Designing a minibinder against a MarR family regulator

The target is a MarR family DNA-binding transcriptional regulator from Ferrimonas.

Target sequence: MALERHITRRWRELPQDAGMALSYGEYDYLQTLAELGSVRLSDLALEMRVSKPTASSMVKRLQAKGLLQRNACPEDGRASLLSLSESGRTLLNRDGETYARFVGELLAGLTEPEHQQLATLLQRMVQQSQSGQR

Starting binder sequence: PEFDAAAFDRVASRAEATFQSVEEEAEEREEEELTEEEYARLIPEALVAVLSDFLRYFFHALHSQ

The predicted pose of the binder on its target:
Amino acid sequence: MALERHITRRWRELPQDAGMALSYGEYDYLQTLAELGSVRLSDLALEMRVSKPTASSMVKRLQAKGLLQRNACPEDGRASLLSLSESGRTLLNRDGETYARFVGELLAGLTEPEHQQLATLLQRMVQQSQSGQR
Amino acid sequence: PEFDAAAFDRVASRAEATFQSVEEEAEEREEEELTEEEYARLIPEALVAVLSDFLRYFFHALHSQ
Repeated sequence: MALERHITRRWRELPQDAGMALSYGEYDYLQTLAELGSVRLSDLALEMRVSKPTASSMVKRLQAKGLLQRNACPEDGRASLLSLSESGRTLLNRDGETYARFVGELLAGLTEPEHQQLATLLQRMVQQSQSGQR
Repeated sequence: PEFDAAAFDRVASRAEATFQSVEEEAEEREEEELTEEEYARLIPEALVAVLSDFLRYFFHALHSQ
């Protein structure tokens, strides 16, 4: 009871506008593109596990917002590569700072051994979630 | 709320990569192993990154309805 109320109160204190300028779908694409760098639409669609038309629709929306850019592929002038724009990278970083600050405050209440224990448990949970996938 | 398994897998994959990068940084200090103090610093940073991703994922799952 007391822990649940504490966590709920802390979540309500998160700045709504700082971390929620993007839908989760938009964030998911931008974060994925940040990790992949400069890639073709087909490669992005594969990573997102969506159809190429679905990825194209989201890319158009993000491009209209100025958050990604499209450049000609040096090796194939008919192909284009997608990457984050400067604005896209800035927004992605700002969006993440609110969550990171909140989590950092929660972790500051734990000891160093507790940090190590938590990391171990998280690694085990993550490994479990991926062991059933082929 | 609808479970987005593909999005969750991406969050989980980023978590694995984050913990792996801590191990890789230790390996890059090939002349010396990371001290307990350096390792104690890197773990909290990895936890922040991993938990922030999971928190964001679950927050949107609760609000998508």

Every structure and binding outcome here is a computed prediction, with no measurement behind it.

1. What does R14E+S52M do to the starting binder? Prediction: computed binding goes down sharply. R14 originally lies against target Q31 and forms a salt bridge with target E35, while S52 meets target Y99 and hydrogen bonds to the backbone of target A100. The variant cannot be placed reliably. Charge repulsion at position 14 and crowding at 52 are both plausible causes, and the starting design stays.

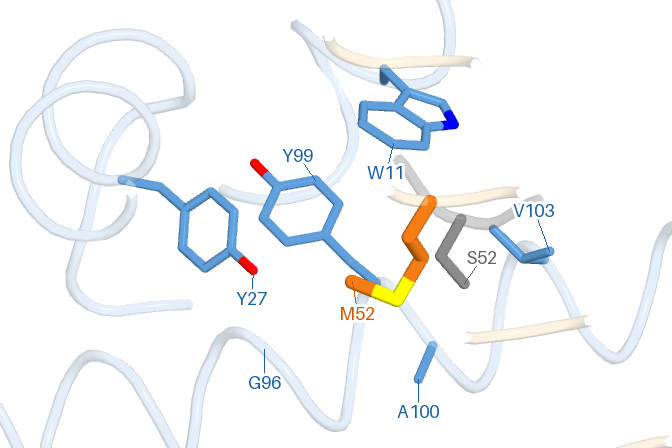
S52M near target Y27, Y99 and A100, with the old side chain gray, the new one orange and target residues blue. These views use one predicted model apiece and draw its polar contacts as dashes; the text follows the consensus of the predictions, so the two can differ.

2. How does E16S+P44R+Y57F fare? Prediction: the modelled interface improves. S16 trades packing against target V126 for a hydrogen bond to target Q130. Where P44 only grazes the target, R44 rests on its H115 and pairs with its E112. F57 keeps the contact with target Y24, suggesting that the hydroxyl is dispensable. The new polar contacts may help, though no mutation can be credited alone. All three are carried forward.

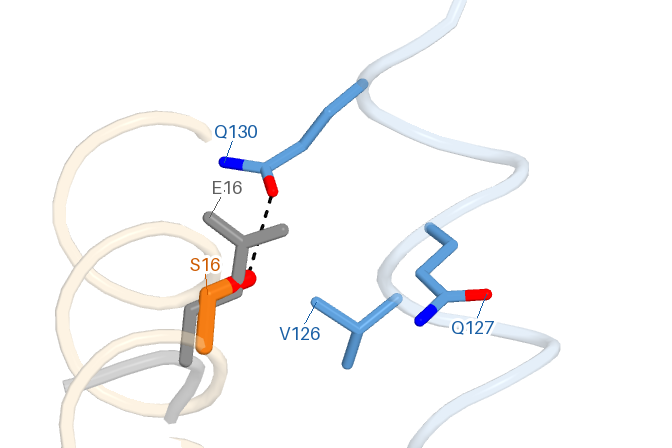
E16S beside target V126, Q127 and Q130.

3. What follows from S13I+F59P? Prediction: the pair is predicted to be tolerated, with no clear gain. I13 cannot make the serine's hydrogen bond to target Q130, and P59 touches target W11 as the phenylalanine does. Elsewhere, binder F8 gains target S129 and binder F54 loses target V126. These shifts may cancel or may matter little. Neither mutation is kept.

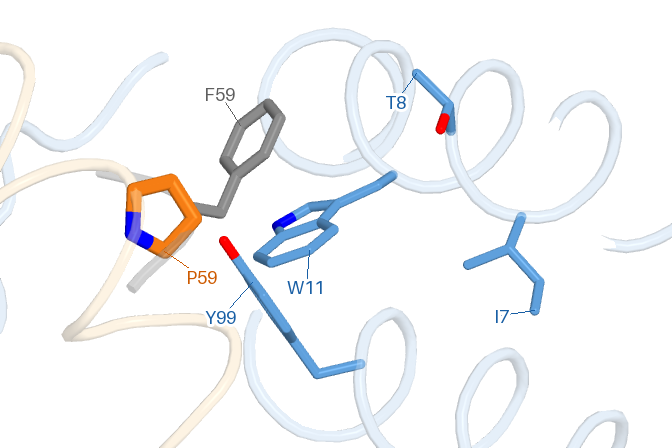
F59P among target I7, T8, W11 and Y99.

4. Where does V11I+R44H take the design? Prediction: computed binding holds level. Either side chain at 11 only brushes target Y24. H44 gives up the arginine's contacts with target E112 and H115 and settles against target L107, while binder L55 loses target Y99. The salt bridge from position 44 therefore seems replaceable. The round 2 design continues.

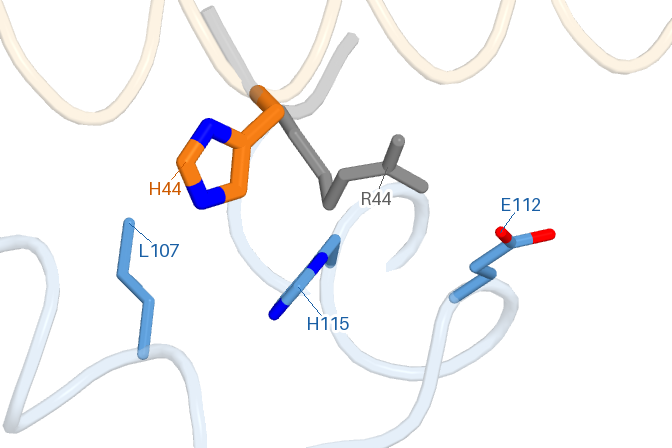
R44H near target L107, E112 and H115.

5. What about A5E+A12M, both in the first helix? Prediction: this pair is expected to enhance affinity. Position 5 has no lasting target contact before or after. Position 12 moves from target Q130 to target V126 and S129, while binder F54 loses its contact with that valine. The long, nonpolar methionine may cover the patch better, although it is not tested alone. Both mutations join the best design so far.

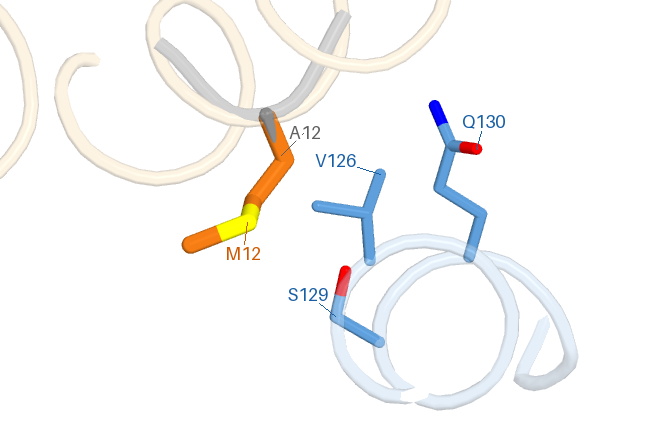
A12M beside target V126, S129 and Q130.

6. How does the interface respond to S13N+A15T? Prediction: modelled affinity is about the same. N13 hydrogen bonds to target Q130, which S13 now only skims, and T15 retains the alanine's contact with target V126. Binder D9 and L51 also reach target Q133 and L107, respectively. The added contacts bring no evident benefit, and the pair is set aside.

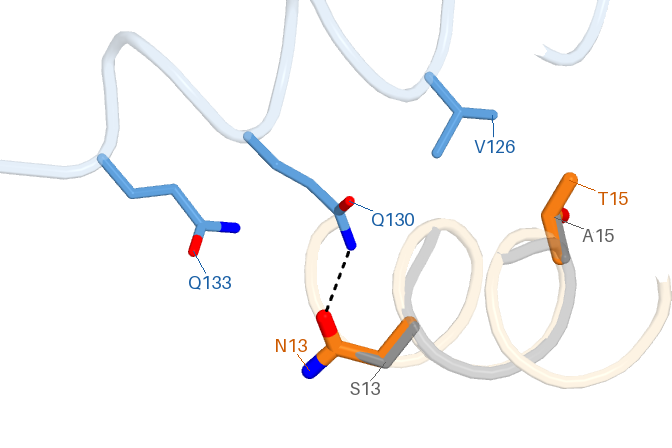
S13N+A15T with target V126, Q130 and Q133.

7. What should we expect of A6F+S13A+F59P? Prediction: the modelled interface neither improves nor deteriorates. F6 leans on target R49 as the alanine does, position 13 stays at the fringe of target Q130, and neither residue at 59 has a steady partner. Binder E23 gains a hydrogen bond to target Q123. The largely unchanged contacts fit the outcome, and nothing is adopted.

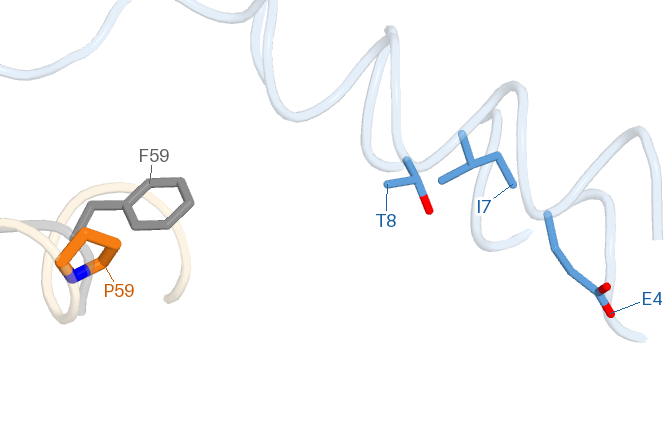
F59P near target E4, I7 and T8.

8. What happens with R10Y+F19Y+A40R? Prediction: modelled affinity decreases steeply. R10 forms a salt bridge with target D28 and hydrogen bonds to the backbone of target E47 and M48, whereas Y10 merely rests against the aspartate. Y19 keeps its packing and adds a hydrogen bond to the backbone of target A119, and position 40 still touches target E112. Binder R14 loses target Q31. Removing the R10 network is the likeliest cause, but is not isolated. The round 5 design stands.

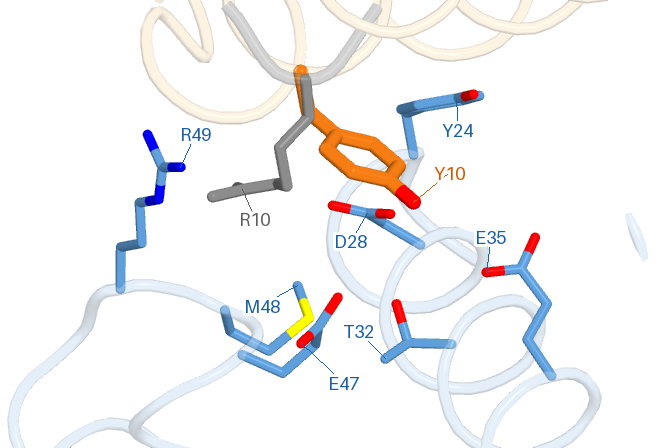
R10Y with target D28, E47, M48 and R49.

9. How do the glutamines of R14Q+R44Q compare with the arginines? Prediction: computed binding goes down. Position 14 lets go of target Q31 and E35, and position 44 of target H115. Glutamine is shorter and uncharged, and neither replacement finds a steady partner. Since histidine at 44 is tolerated in round 4, suspicion falls more on the loss of R14. Both arginines stay.

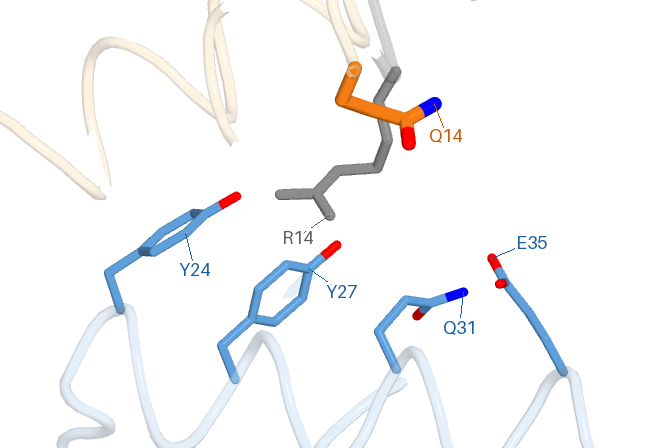
R14Q near target Y24, Y27, Q31 and E35.

10. What comes of F19E+R56Q+F57H? Prediction: the combination is predicted to be severely damaging. Beforehand, F19 covers target A119, L122 and Q123, and F57 meets target Y24. R56 lies among target Y24, Y27 and Y99 and pairs with target D95. No trustworthy bound arrangement emerges afterwards. Putting a charge on a largely nonpolar patch and removing a cation from among aromatic rings could each be costly. The variant is dropped.

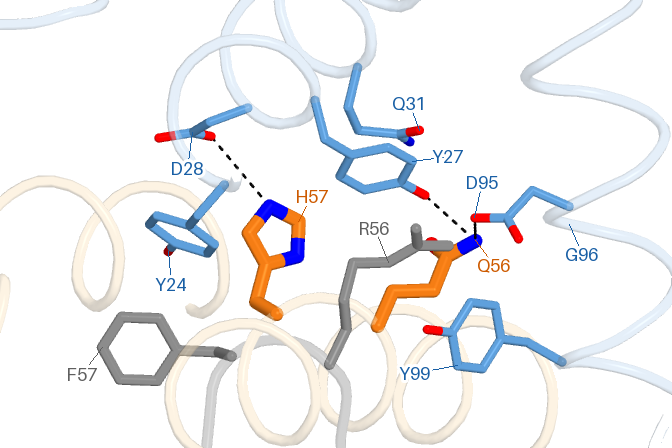
R56Q+F57H among target Y24, Y27, D95 and Y99.

11. And L47K+H60V, in the second helix? Prediction: the modelled interface deteriorates greatly. L47 nestles among target L107, H115, L118 and A119. K47 hydrogen bonds to the histidine but loses target L107, while binder M12, F19 and A40 each shed packing. V60 still meets target Y24. Although binder R44 regains its salt bridge, the cost of burying a lysine's charge probably dominates. Neither mutation is retained.

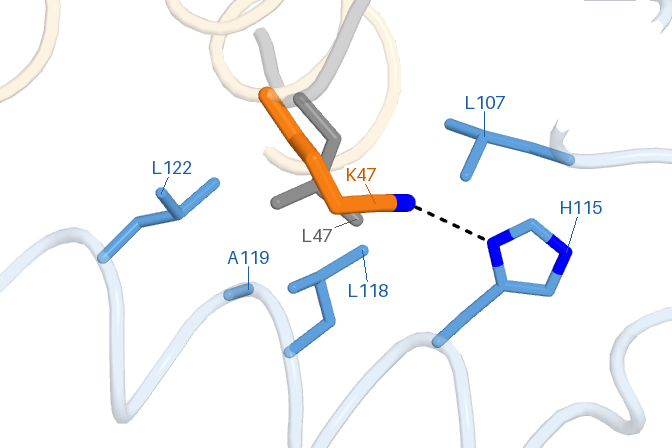
L47K among target L107, H115, L118, A119 and L122.

12. What is the effect of F59E+H63E, near the binder's C terminus? Prediction: computed binding goes up. Neither F59 nor H63 holds a steady contact in the best design so far. Both glutamates form salt bridges with target R12, and E59 also hydrogen bonds to target Y99. Complementary charge appears to extend the interface, though the two contributions cannot be separated. Both mutations are carried forward.

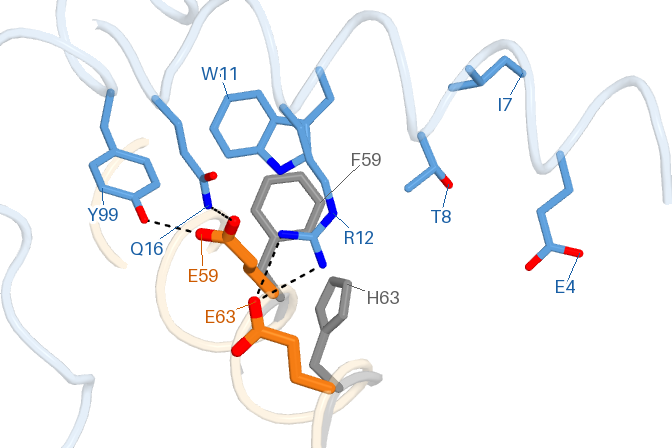
F59E+H63E with target W11, R12 and Y99.

13. What do the charge reversals E2R+E28R bring? Prediction: expected affinity hardly moves. Position 2 lies in a loop and 28 in the first helix, and neither engages the target steadily with either charge. Without a partner across the interface, the sign seems to matter little. The round 12 design continues.

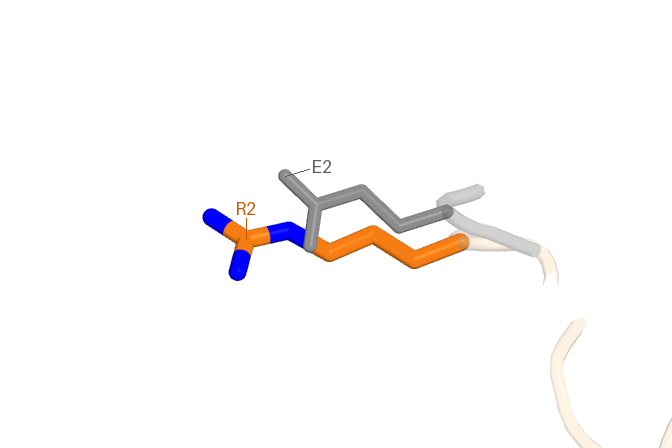
E2R, with no target residue near enough to draw.

14. How does R14Y+A15L+L47P turn out? Prediction: it is expected to reduce affinity drastically. The mutations replace the arginine paired with target E35, the alanine against target V126 and the leucine beside target L107 and L118. The new complex is too uncertain to read contacts from. Proline may also distort the second helix, but the blame cannot be divided. The variant is discarded.

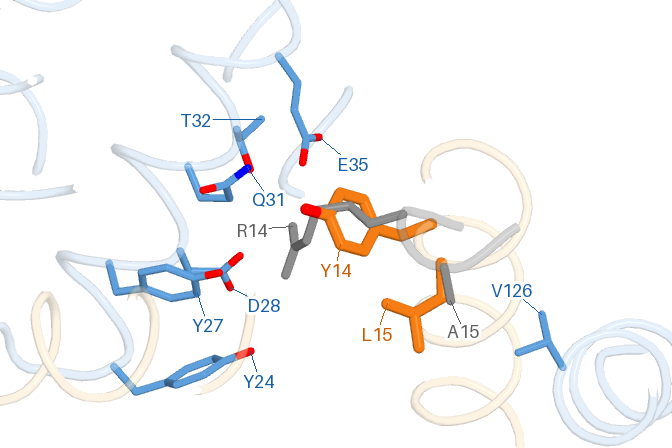
R14Y+A15L, laid onto the earlier design's pose, near target Q31, E35 and V126.

15. What if we make R14S+R44K+L47I? Prediction: computed binding goes down a long way. K44 and I47 keep the target partners of the residues they replace. S14, however, reaches neither target Q31 nor E35, and binder A6 and D9 both disengage from target R49. This suggests a loosened first helix and again points toward R14, without isolating it. None of these mutations is kept.

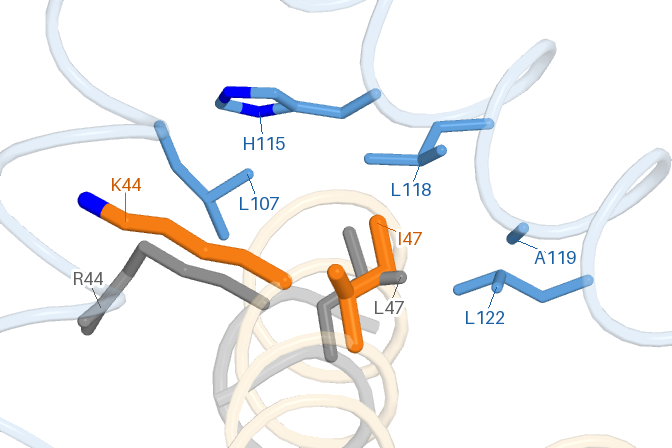
L47I+R44K with target L107, H115, L118 and A119.

16. Where do the smaller side chains of M12V+S13A lead? Prediction: they are predicted to be tolerated. V12 keeps target S129 and exchanges target V126 for Q130, which position 13 still only grazes. Methionine is thus apparently not the only nonpolar residue that suits position 12. The best design so far is unchanged.

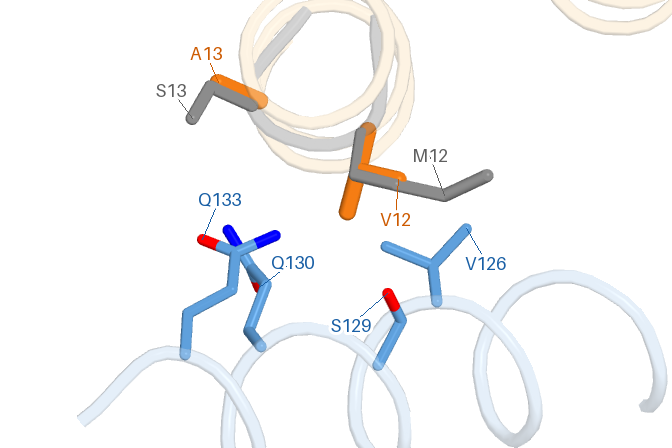
M12V+S13A beside target V126, S129 and Q130.

17. What does the target make of F8L+I43K+L51F? Prediction: modelled affinity decreases. L8 loses a faint contact with target S129. K43 swaps packing against target H115, Q116 and A119 for a hydrogen bond to target T120, and F51 keeps target V103 but loses target L122. Binder A40 and L55 also lose packing. New hydrogen bonds elsewhere seemingly fail to offset a poorer nonpolar fit, and the variant is left behind.

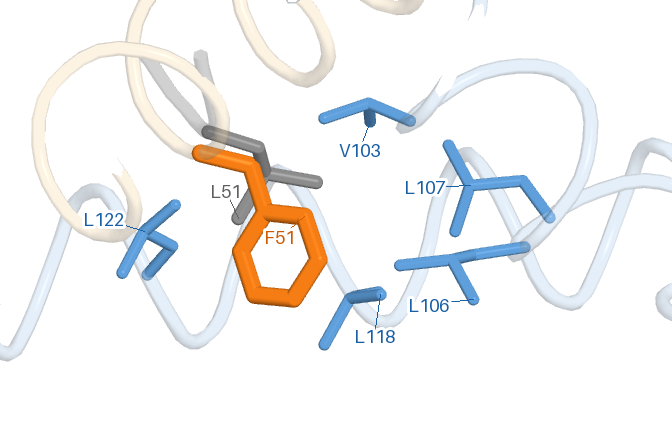
L51F among target V103, L107, L118 and L122.

18. How does S13A+I43V compare? Prediction: computed binding is essentially unchanged. A13 remains marginal to target Q130. The shorter V43 loses target A119 but still lies against target H115 and Q116, which may be packing enough. The pair is not adopted.

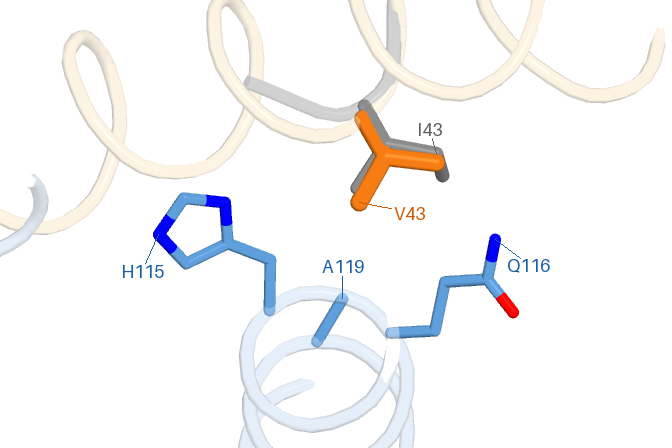
I43V beside target H115, Q116 and A119.

19. What results from E27R+I43V? Prediction: the modelled interface is about as good as before. Position 27 has no stable target partner with either charge, and V43 again keeps target H115 and Q116 without A119. As in round 18, that lost contact appears dispensable. Neither mutation is carried forward.

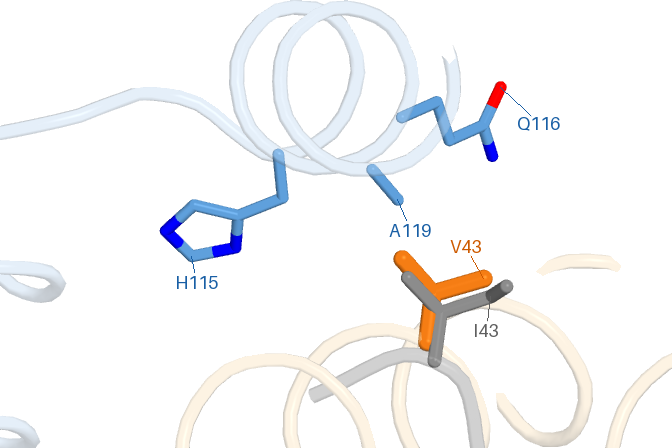
I43V with target H115, Q116 and A119.

The best design overall comes from round 12 and carries A5E+A12M+E16S+P44R+Y57F+F59E+H63E. Its predicted binding is far better than that of the start, and its interface is modelled with confidence.

Final sequence: PEFDEAAFDRVMSRASATFQSVEEEAEEREEEELTEEEYARLIREALVAVLSDFLRFFEHALESQ

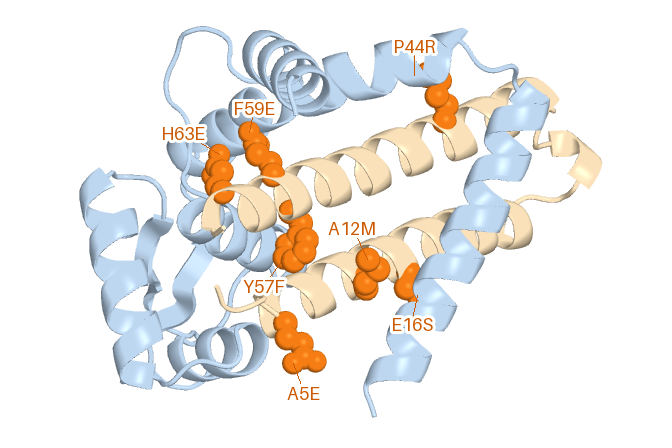
The final complex, with the target pale blue, the binder pale orange and side chains that differ from the start as orange spheres.

What, then, does this target want from a binder? The predictions favor a nonpolar core, with binder F19, L47 and L51 against the surface formed by target V103, L107, L118, A119 and L122, and binder L55 against target W11, Y99 and F102. Nearby there is some freedom: methionine or valine serves at binder position 12, and isoleucine or valine at 43.

Around that core, they favor matched charges. Binder R10, R14 and R56 face target D28, E35 and D95, respectively, while binder D9 faces target R49 and binder E59 and E63 share target R12. The target's tyrosines also support binder R56, with a small serine at 52 and an aromatic ring at 57 alongside. Binder positions 2, 13, 27 and 28 appear permissive.

The predictions disfavor variants that remove the arginines at 10, 14 or 56, put charge at 19, 43 or 47, introduce proline at 47, or enlarge 51 or 52. Each of these warnings is inferred from mutations made in combination, with the most consistent evidence for keeping R14 and a nonpolar, helix-compatible side chain at 47.